Scientist: The target is the 16S rRNA (guanine(966)-N(2))-methyltransferase RsmD from Clostridia.

Target sequence: MRIIGGEARGRRLFAPSGNETRPTSDRTRESLFNILSFDIPGSVVLDLFGGTGALALEALSRGAQYACVSDKSHEAVKIIERNAETVLGADRKKKISIVCADYKRAISLFREKKFTIVFLDPPYAMESAYREAVSLLIESDMLDSDALVVMERNKNTKIELPKEMEIFDSRDYRDTVVDFARWRKNI

Starting minibinder: RERDDDREGGPWGRRRRRERRERLERRIKNAEFIAIALEQLEAAIRNGASPEEIELAADALEYAIARA

Co-folded model of the target and the binder:
């Protein structure tokens, strides 16, 4: 696993041998960030299910302004911090905030931020997390007017979102689907 | 001396002008994104890029259109 593009291109990311948290493959991440190339520069990124930190760190490498990353697992947070040091070095404290918290608490801890891109890749058993996280972000006024919500799911999951949001595009990658959501246009 | 609080100069008029400007700026940004994605696809085809590279460029254009 490695950073694919941007200033940290080629830097290796640590990934655990266990499969409890399944990171997005390098190929899927390459395709996703190719599509997101115009959304990433200057973005303020939230990743509530950080895993290895690959999504947020790829975004930062490609010009995201700042990232907030959470995972409820202490092991995952240690990995995210290790990878952030590899990718960002001296810039780590300026560009990324990492917390060990479940997504509801993480949203409260990050409440002062207004995000332009939100990544949601919850464990497949947590189908309610998509709607609940987006609802909390809306209620807390943490989504920019141009916010993009990027949601990874398996092919059998159906994402339900608050009425204020709409899924406008979906991309099918071998083992996973990525849905893209925005503010519903009549808002 | 001070303007009347009418529909053009009052709080309602300023809000409508801001909202109209924001919609226009968003439309311009969306159009720029589509144009760049189209240029990249066109260049990939013209330069004989691999089918995989052309597919990636087409995906980016499709996303840019949907994003708009």
């Amino acid at each position: 696993m490695r950073i694919i593009g941007g200033e940290a291109r080629g830097r290796r990311l640590f990934a655990p041998s266990g499969n409890e948290t399944r990171p997005t493959s390098d190929r899927t991440r390459e395709s996703l960030f190719n599509i997101l190339s115009f959304d990433i520069p200057g973005s303020v990124v939230l990743d509530l299910f950080g895993g290895t930190g690959a999504l947020a760190l790829e975004a930062l490498s490609r010009g995201a302004q700042y990232a907030c990353v959470s995972d409820k697992s202490h092991e995952a947070v240690k990995i995210i911090e290790r990878n952030a040091e590899t990718v960002l070095g001296a810039d780590r404290k300026k560009k990324i905030s990492i917390v060990c918290a479940d997504y509801k608490r993480a949203i409260s801890l990050f409440r002062e931020k207004k995000f332009t891109i939100v990544f949601l890749d919850p464990p497949y058993a947590m189908e309610s997390a998509y709607r609940e996280a987006v609802s909390l972000l809306i209620e807390s006024d943490m989504l920019d007017s141009d916010a993009l919500v990027v949601m990874e799911r398996n092919k059998n999951t159906k994402i339900e979102l608050p009425k204020e949001m709409e899924i406008f595009d979906s991309r099918d990658y071998r083992d996973t689907v990525v849905d893209f959501a925005r503010w519903r246009k009549n808002i | 001396r001070e303007r009347d609080d009418d529909r053009e100069g009052g709080p309602w008029g300023r809000r409508r002008r801001r909202e109209r400007r924001e919609r226009l700026e968003r439309r311009i940004k969306n159009a720029e994104f589509i144009a760049i994605a189209l240029e990249q696809l066109e260049a990939a085809i013209r330069n004989g890029a691999s089918p995989e590279e052309i597919e990636l460029a087409a995906d980016a254009l499709e996303y840019a259109i949907a994003r708009a």

Colleague: All the structures and outcomes here are computed, not measured in a laboratory.

Scientist: The first round makes Phe33→Asn in the binder's second helix, where the ring rests against target Phe38. What happens?

Colleague: The variant is expected to be a stronger binder and becomes the baseline. Asn33 still touches target Phe38, while binder Lys29 loses its salt bridge to target Asp146. A smaller, polar residue may fit more easily here, though the contacts don't explain the gain.

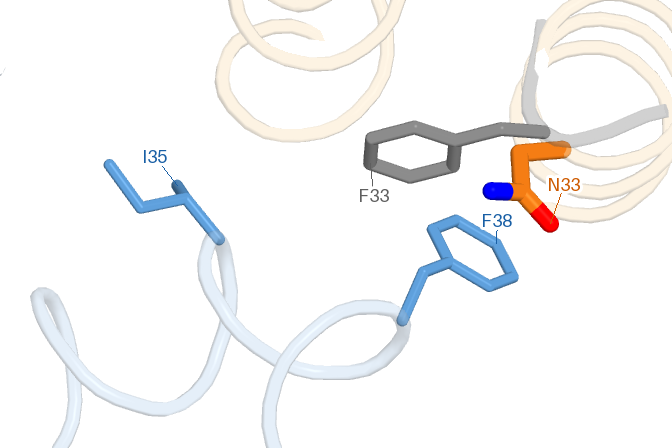
Phe33→Asn beside target Ile35 and Phe38, with the old side chain gray, the new one orange and target residues blue. Dashes in these pictures mark polar contacts in a single prediction; a bond that most other predictions lack is treated as absent in the text.

Scientist: What about reversing that with Asn33→Phe and adding Asp59→Met? Asp59, in the binder's third helix, forms a salt bridge with target Arg171.

Colleague: Computed binding goes down sharply. Phe33 returns to target Phe38, and Met59 holds Arg171 only by a backbone hydrogen bond. The reversal already carries a cost, and losing the charge pair probably adds to it.

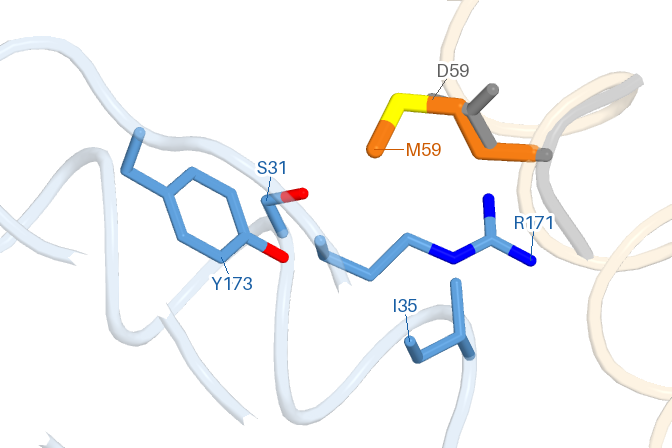
Asp59→Met with target Ile35, Arg171 and Tyr173.

Scientist: Next is Arg67→Leu, near the binder's end. The arginine pairs with target Asp39 and Asp146, hydrogen-bonds to the Asp146 backbone, and lies against Leu148 and Phe168.

Colleague: That is predicted to diminish binding. Leucine keeps only target Phe168 and a backbone hydrogen bond to Arg182. Binder Arg26 picks up a salt bridge to target Asp146, but apparently cannot make up for a side chain that supplies both charge and packing.

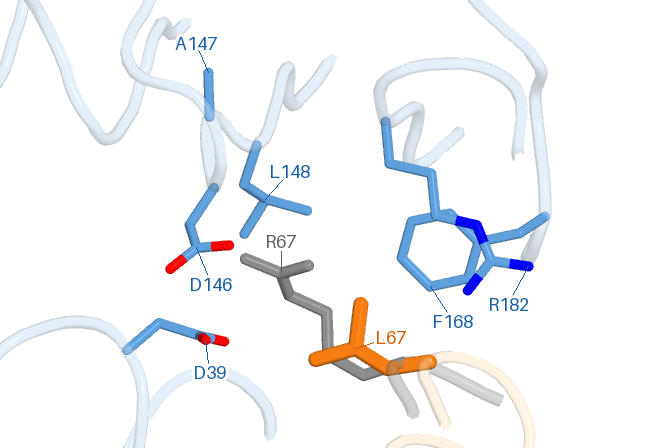
Arg67→Leu with target Asp39, Asp146, Leu148 and Phe168.

Scientist: And Asn33→Leu with Ala66→Asp? Asn33 touches target Phe38, and Ala66 sits against target Phe168 and Asp169.

Colleague: A much weaker binder is expected, with no reliable placement on the target. An aspartate could be repelled by target Asp169, but the leucine may contribute too.

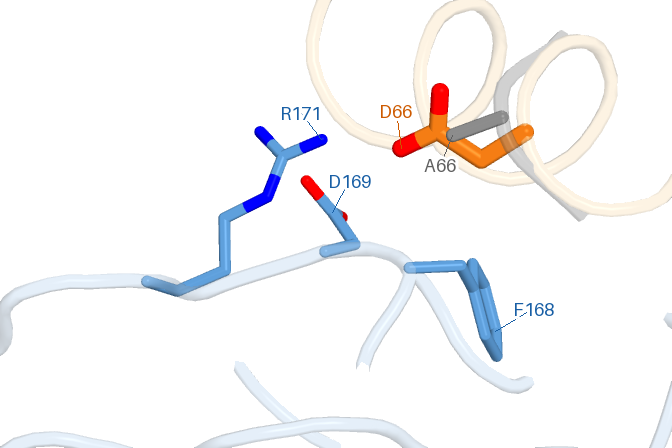
Ala66→Asp, overlaid on the earlier pose, with target Phe168, Asp169 and Arg171.

Scientist: How does Ala37→Trp with Asp59→Tyr fare? Ala37 touches target Phe38, and Asp59 pairs with target Arg171.

Colleague: Computed binding drops steeply. Trp37 reaches target Ser37 as well as Phe38, but Tyr59 keeps just a backbone hydrogen bond to Arg171. The missing salt bridge is again a suspect, as is the tryptophan's bulk.

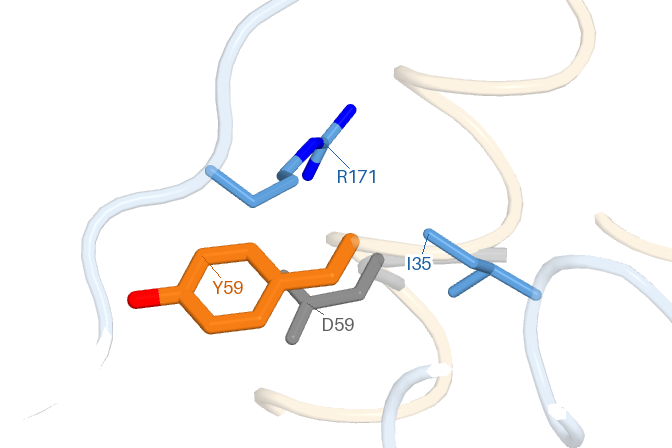
Asp59→Tyr with target Ile35 and Arg171.

Scientist: Now Ala60→Ile and Arg67→Met. Ala60 only grazes target Asn34 and Ile35, while Arg67 links target Asp39 and Asp146.

Colleague: This is expected to be a weaker binder. Ile60 settles against target Asn34, Ile35 and Phe38, but Met67 loses the same contacts that leucine does. That suggests the extra packing cannot replace the arginine.

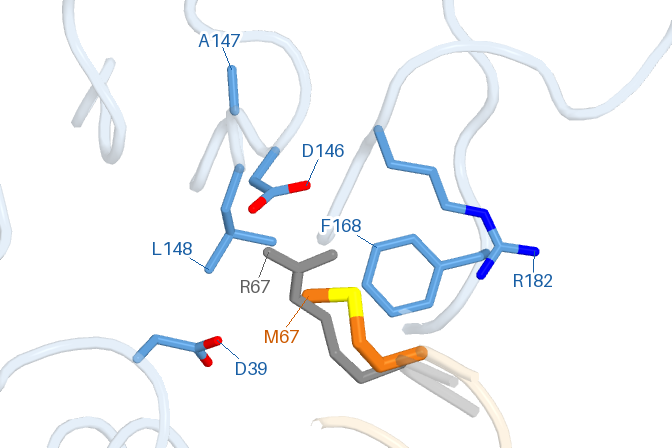
Arg67→Met with target Asp39, Asp146, Leu148 and Phe168.

Scientist: What about Asn33→Gln with Leu56→Tyr? Asn33 meets target Phe38. Leu56, in the third helix, touches target Ser31, and its backbone hydrogen-bonds to Asn34.

Colleague: Computed binding goes down. Gln33 stays on target Phe38, and Tyr56 keeps the backbone bond but leaves Ser31. Either larger side chain might fit poorly.

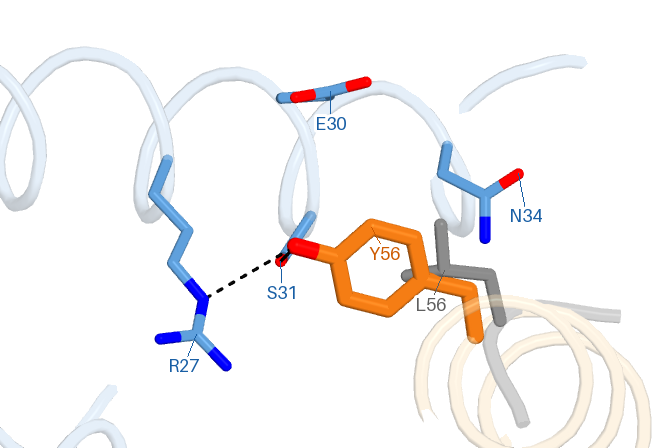
Leu56→Tyr with target Glu30, Ser31 and Asn34.

Scientist: The next round combines Leu56→Ala, at target Ser31 and Asn34, with Glu62→Ile. Glu62 forms its own salt bridge with target Arg171.

Colleague: Predicted binding is about unchanged, so the baseline stays. Ala56 retains only the backbone bond to target Asn34, and Ile62 scarcely reaches Arg171. Unless the effects cancel, neither original side chain is essential, and Asp59 looks like the more important binder partner for that arginine.

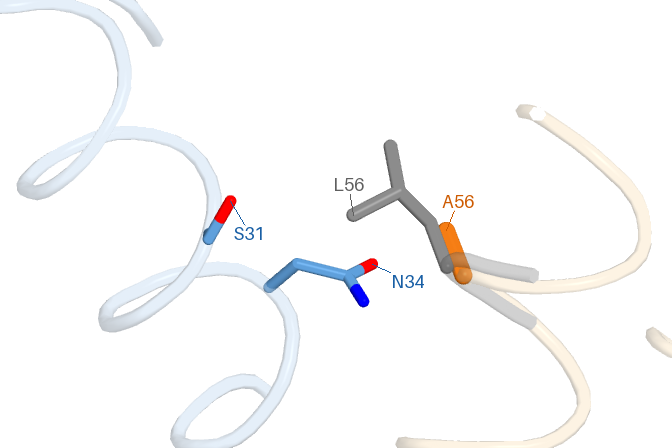
Leu56→Ala with target Ser31 and Asn34.

Scientist: And Leu56→Ser at that same spot, with Ile36→Val? Ile36 lies against target Phe38.

Colleague: Computed binding holds level. Val36 still meets target Phe38, and Ser56 loses Ser31 but adds a side-chain hydrogen bond to Asn34. Both positions seem to tolerate something smaller.

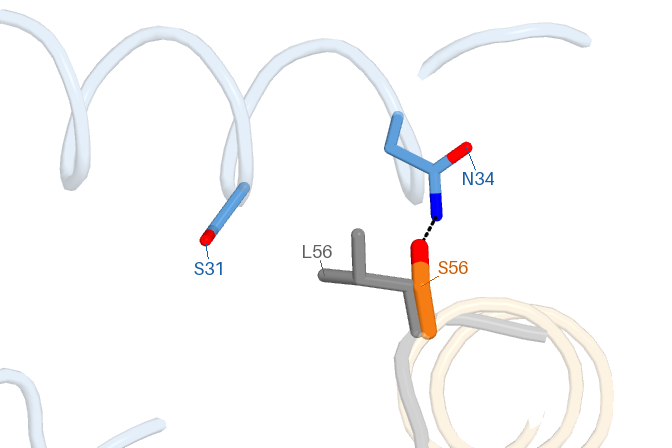
Leu56→Ser with target Ser31 and Asn34.

Scientist: What follows from Arg26→Tyr and Ile36→Phe in the second helix? The old residues rest on target Asp146 and Phe38, respectively.

Colleague: The pair is predicted to diminish binding. Yet Tyr26 hydrogen-bonds to target Asp146, binder Lys29 regains its salt bridge there, and Phe36 touches target Phe38. The contacts don't account for the loss.

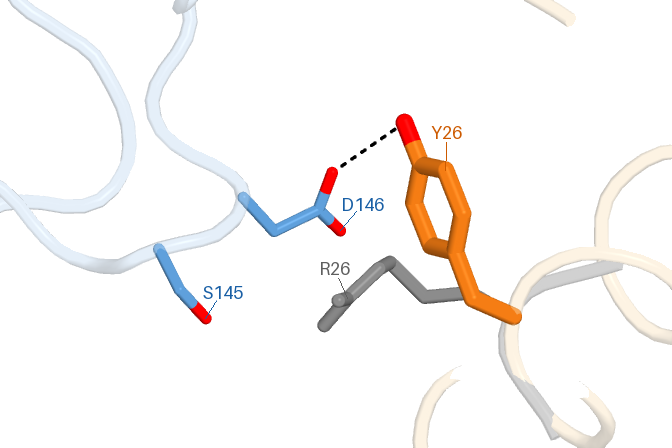
Arg26→Tyr with target Ser145 and Asp146.

Scientist: Now Tyr63→Asp alone. This third-helix tyrosine nestles among target Ile35, Leu36, Phe168 and Phe180 and hydrogen-bonds to Asp39.

Colleague: Computed binding falls heavily, and the binder has no dependable pose. Aspartate probably leaves that hydrophobic pocket unfilled while putting a negative charge near target Asp39. This single substitution marks Tyr63 as a likely anchor.

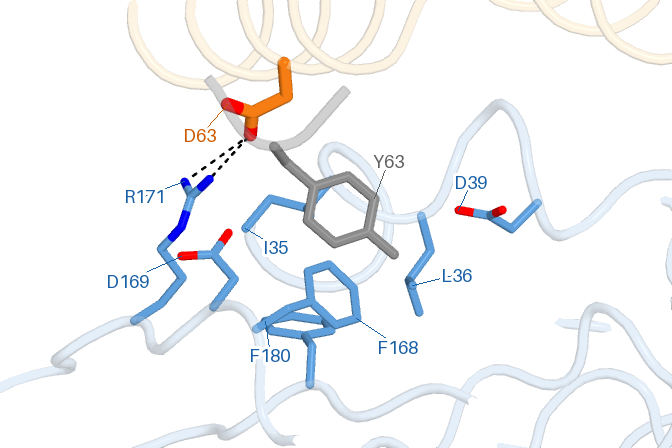
Tyr63→Asp with target Ile35, Leu36, Asp39, Phe168 and Phe180.

Scientist: What about Tyr63→Phe in that pocket, together with Ala66→Pro beside target Phe168 and Asp169?

Colleague: It is expected to be a far weaker binder, again with an uncertain placement. Phenylalanine lacks the hydroxyl that bonds to target Asp39, and proline tends to disrupt helices. This round cannot separate those explanations.

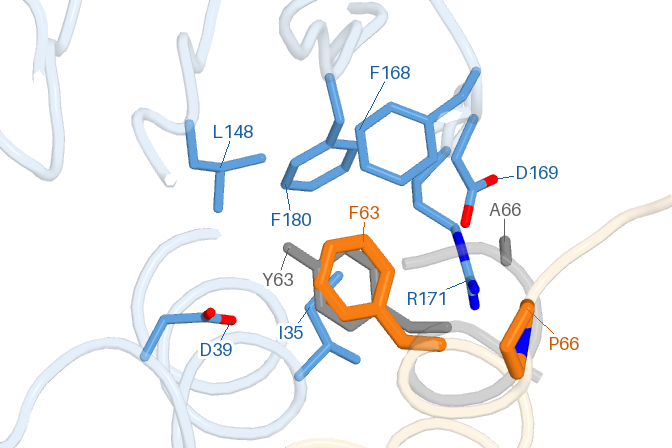
Tyr63→Phe and Ala66→Pro with target Ile35, Asp39, Phe168 and Asp169.

Scientist: Then Asp59→Tyr with Tyr63→Asn, changing a partner of target Arg171 and the pocket residue?

Colleague: Together they are predicted to diminish binding greatly, and no convincing pose emerges. Asparagine is probably too small and polar for the pocket, and the new tyrosine cannot supply the aspartate's charge.

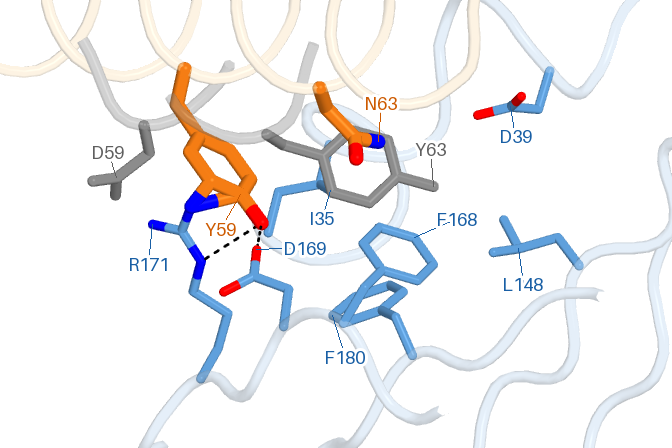
Tyr63→Asn and Asp59→Tyr with target Ile35, Asp39, Phe168 and Arg171.

Scientist: How about Asn30→Tyr with Leu56→Met? Asn30, in the second helix, has no consistent target contact, and Leu56 meets target Ser31 and Asn34.

Colleague: Computed binding goes up, and this becomes the baseline, with Asn33 retained. Tyr30 hydrogen-bonds to target Asp146, and binder Lys29 recovers its salt bridge there. Met56 lies against target Asn34 and keeps the backbone bond. Tyrosine's reach and methionine's flexibility could each help, so neither gets sole credit.

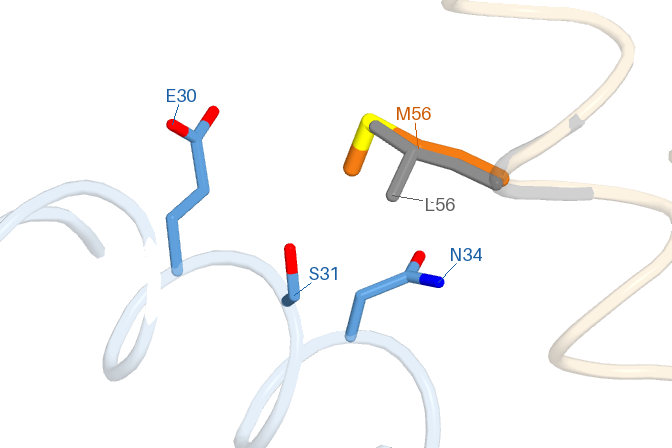
Leu56→Met with target Glu30, Ser31 and Asn34.

Scientist: From there, what do Ala60→Leu and Ala66→His do? Ala60 brushes target Asn34 and Ile35, and Ala66 touches target Phe168 and Asp169.

Colleague: Predicted binding stays much the same, and neither is kept. Leu60 contacts target Ile35 and Phe38, while His66 hydrogen-bonds to Asp169 but leaves Phe168. Binder Tyr63 trades target Leu36 for Asp169, so gains and losses may balance.

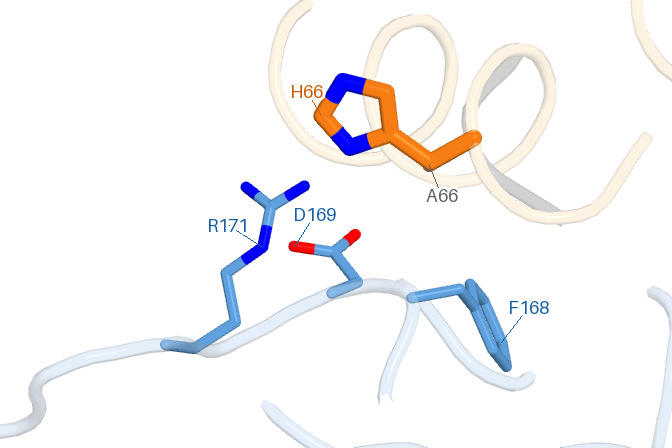
Ala66→His with target Phe168, Asp169 and Arg171.

Scientist: And Glu52→Arg in the third helix? The glutamate makes only a glancing contact with target Arg27.

Colleague: Computed binding hardly moves, so the baseline stands. Arg52 forms a salt bridge with target Glu30, which binder Met56 now also touches. But it sits close to target Arg27, where repulsion may offset the attraction.

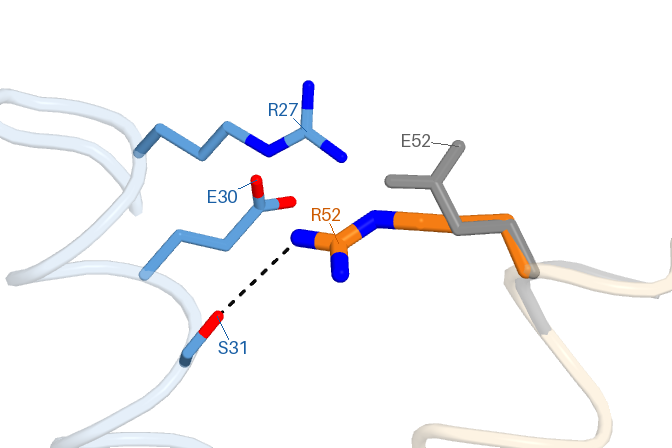
Glu52→Arg with target Arg27, Glu30 and Ser31.

Scientist: Next come Arg26→Leu and Tyr63→Arg. Arg26 now hydrogen-bonds to target Ser145 and touches Asp146, and Tyr63 fills its pocket beside target Asp39.

Colleague: A much weaker binder is expected, without a trustworthy pose. Arginine might pair with target Asp39, but it is probably a poor match for the hydrophobic walls. Leu26 also lacks a side-chain hydrogen-bond donor, which may contribute.

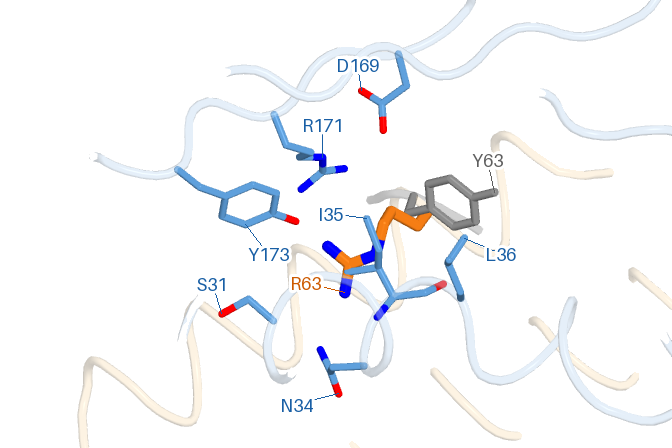
Tyr63→Arg, overlaid on the earlier pose, with target Ile35, Leu36, Asp169 and Arg171.

Scientist: What about Ala37→Val, against target Phe38, with Tyr63→Trp in the pocket?

Colleague: Computed binding goes down, though a pose survives. Val37 stays on target Phe38. Trp63 keeps the hydrophobic contacts, adds target Leu148 and Asp169, and hydrogen-bonds to the Ile35 backbone instead of Asp39. Binder Met56 loses target Asn34, and binder Glu62 loses target Arg171. The larger ring may push the helix out of place, although the valine could share the blame.

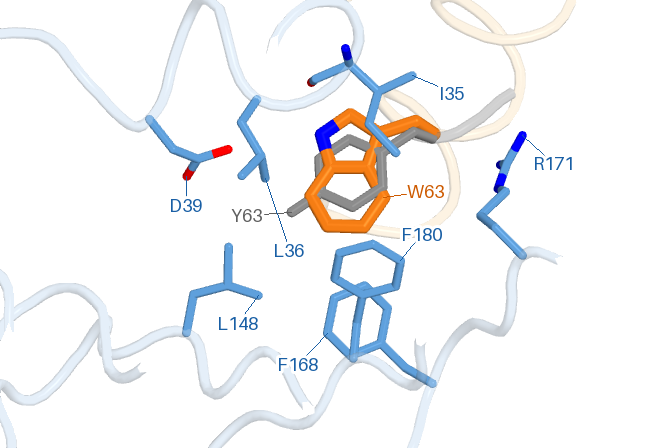
Tyr63→Trp with target Ile35, Leu36, Asp39, Phe168 and Phe180.

Scientist: Which design is best overall?

Colleague: The one carrying Asn30→Tyr, Phe33→Asn and Leu56→Met. It is expected to be a far stronger binder than the start, and its interface is predicted with confidence.

Final sequence: RERDDDREGGPWGRRRRRERRERLERRIKYAENIAIALEQLEAAIRNGASPEEIEMAADALEYAIARA

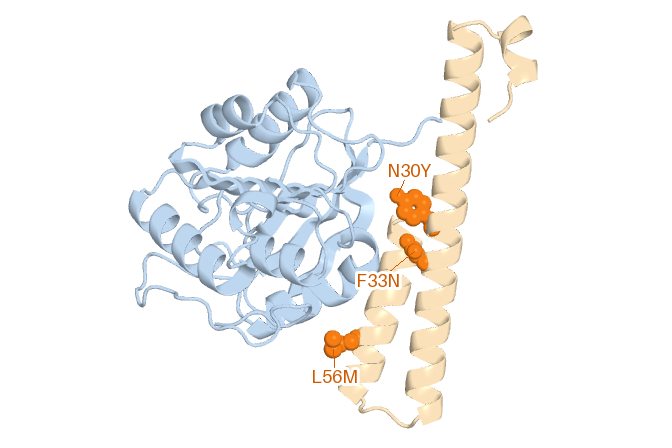
The final complex, with the target pale blue, the binder pale orange and side chains that differ from the start as orange spheres.

Scientist: So what does this target want from a binder?

Colleague: The predictions favor an interface built on the binder's third helix. Tyr63 fills the pocket of target Ile35, Leu36, Phe168 and Phe180 while bonding to Asp39. Arg67 combines packing with salt bridges to target Asp39 and Asp146, and Asp59 supplies a negative charge for target Arg171.

On the second helix, they favor modest side chains around target Phe38, namely Asn33, Ile36 or Val36, and Ala37. Hydrogen-bond donors suit the region of target Ser145 and Asp146, served by binder Arg26, Lys29 and Tyr30. Tyr30 is favored together with Met56, while binder positions 52, 60 and 62 look more forgiving.

The predictions argue against small polar or charged residues at binder position 63 and against removing the charge at 59 or 67. Aspartate or proline at 66 and large rings facing target Phe38 also look risky, though most of that evidence comes from paired substitutions.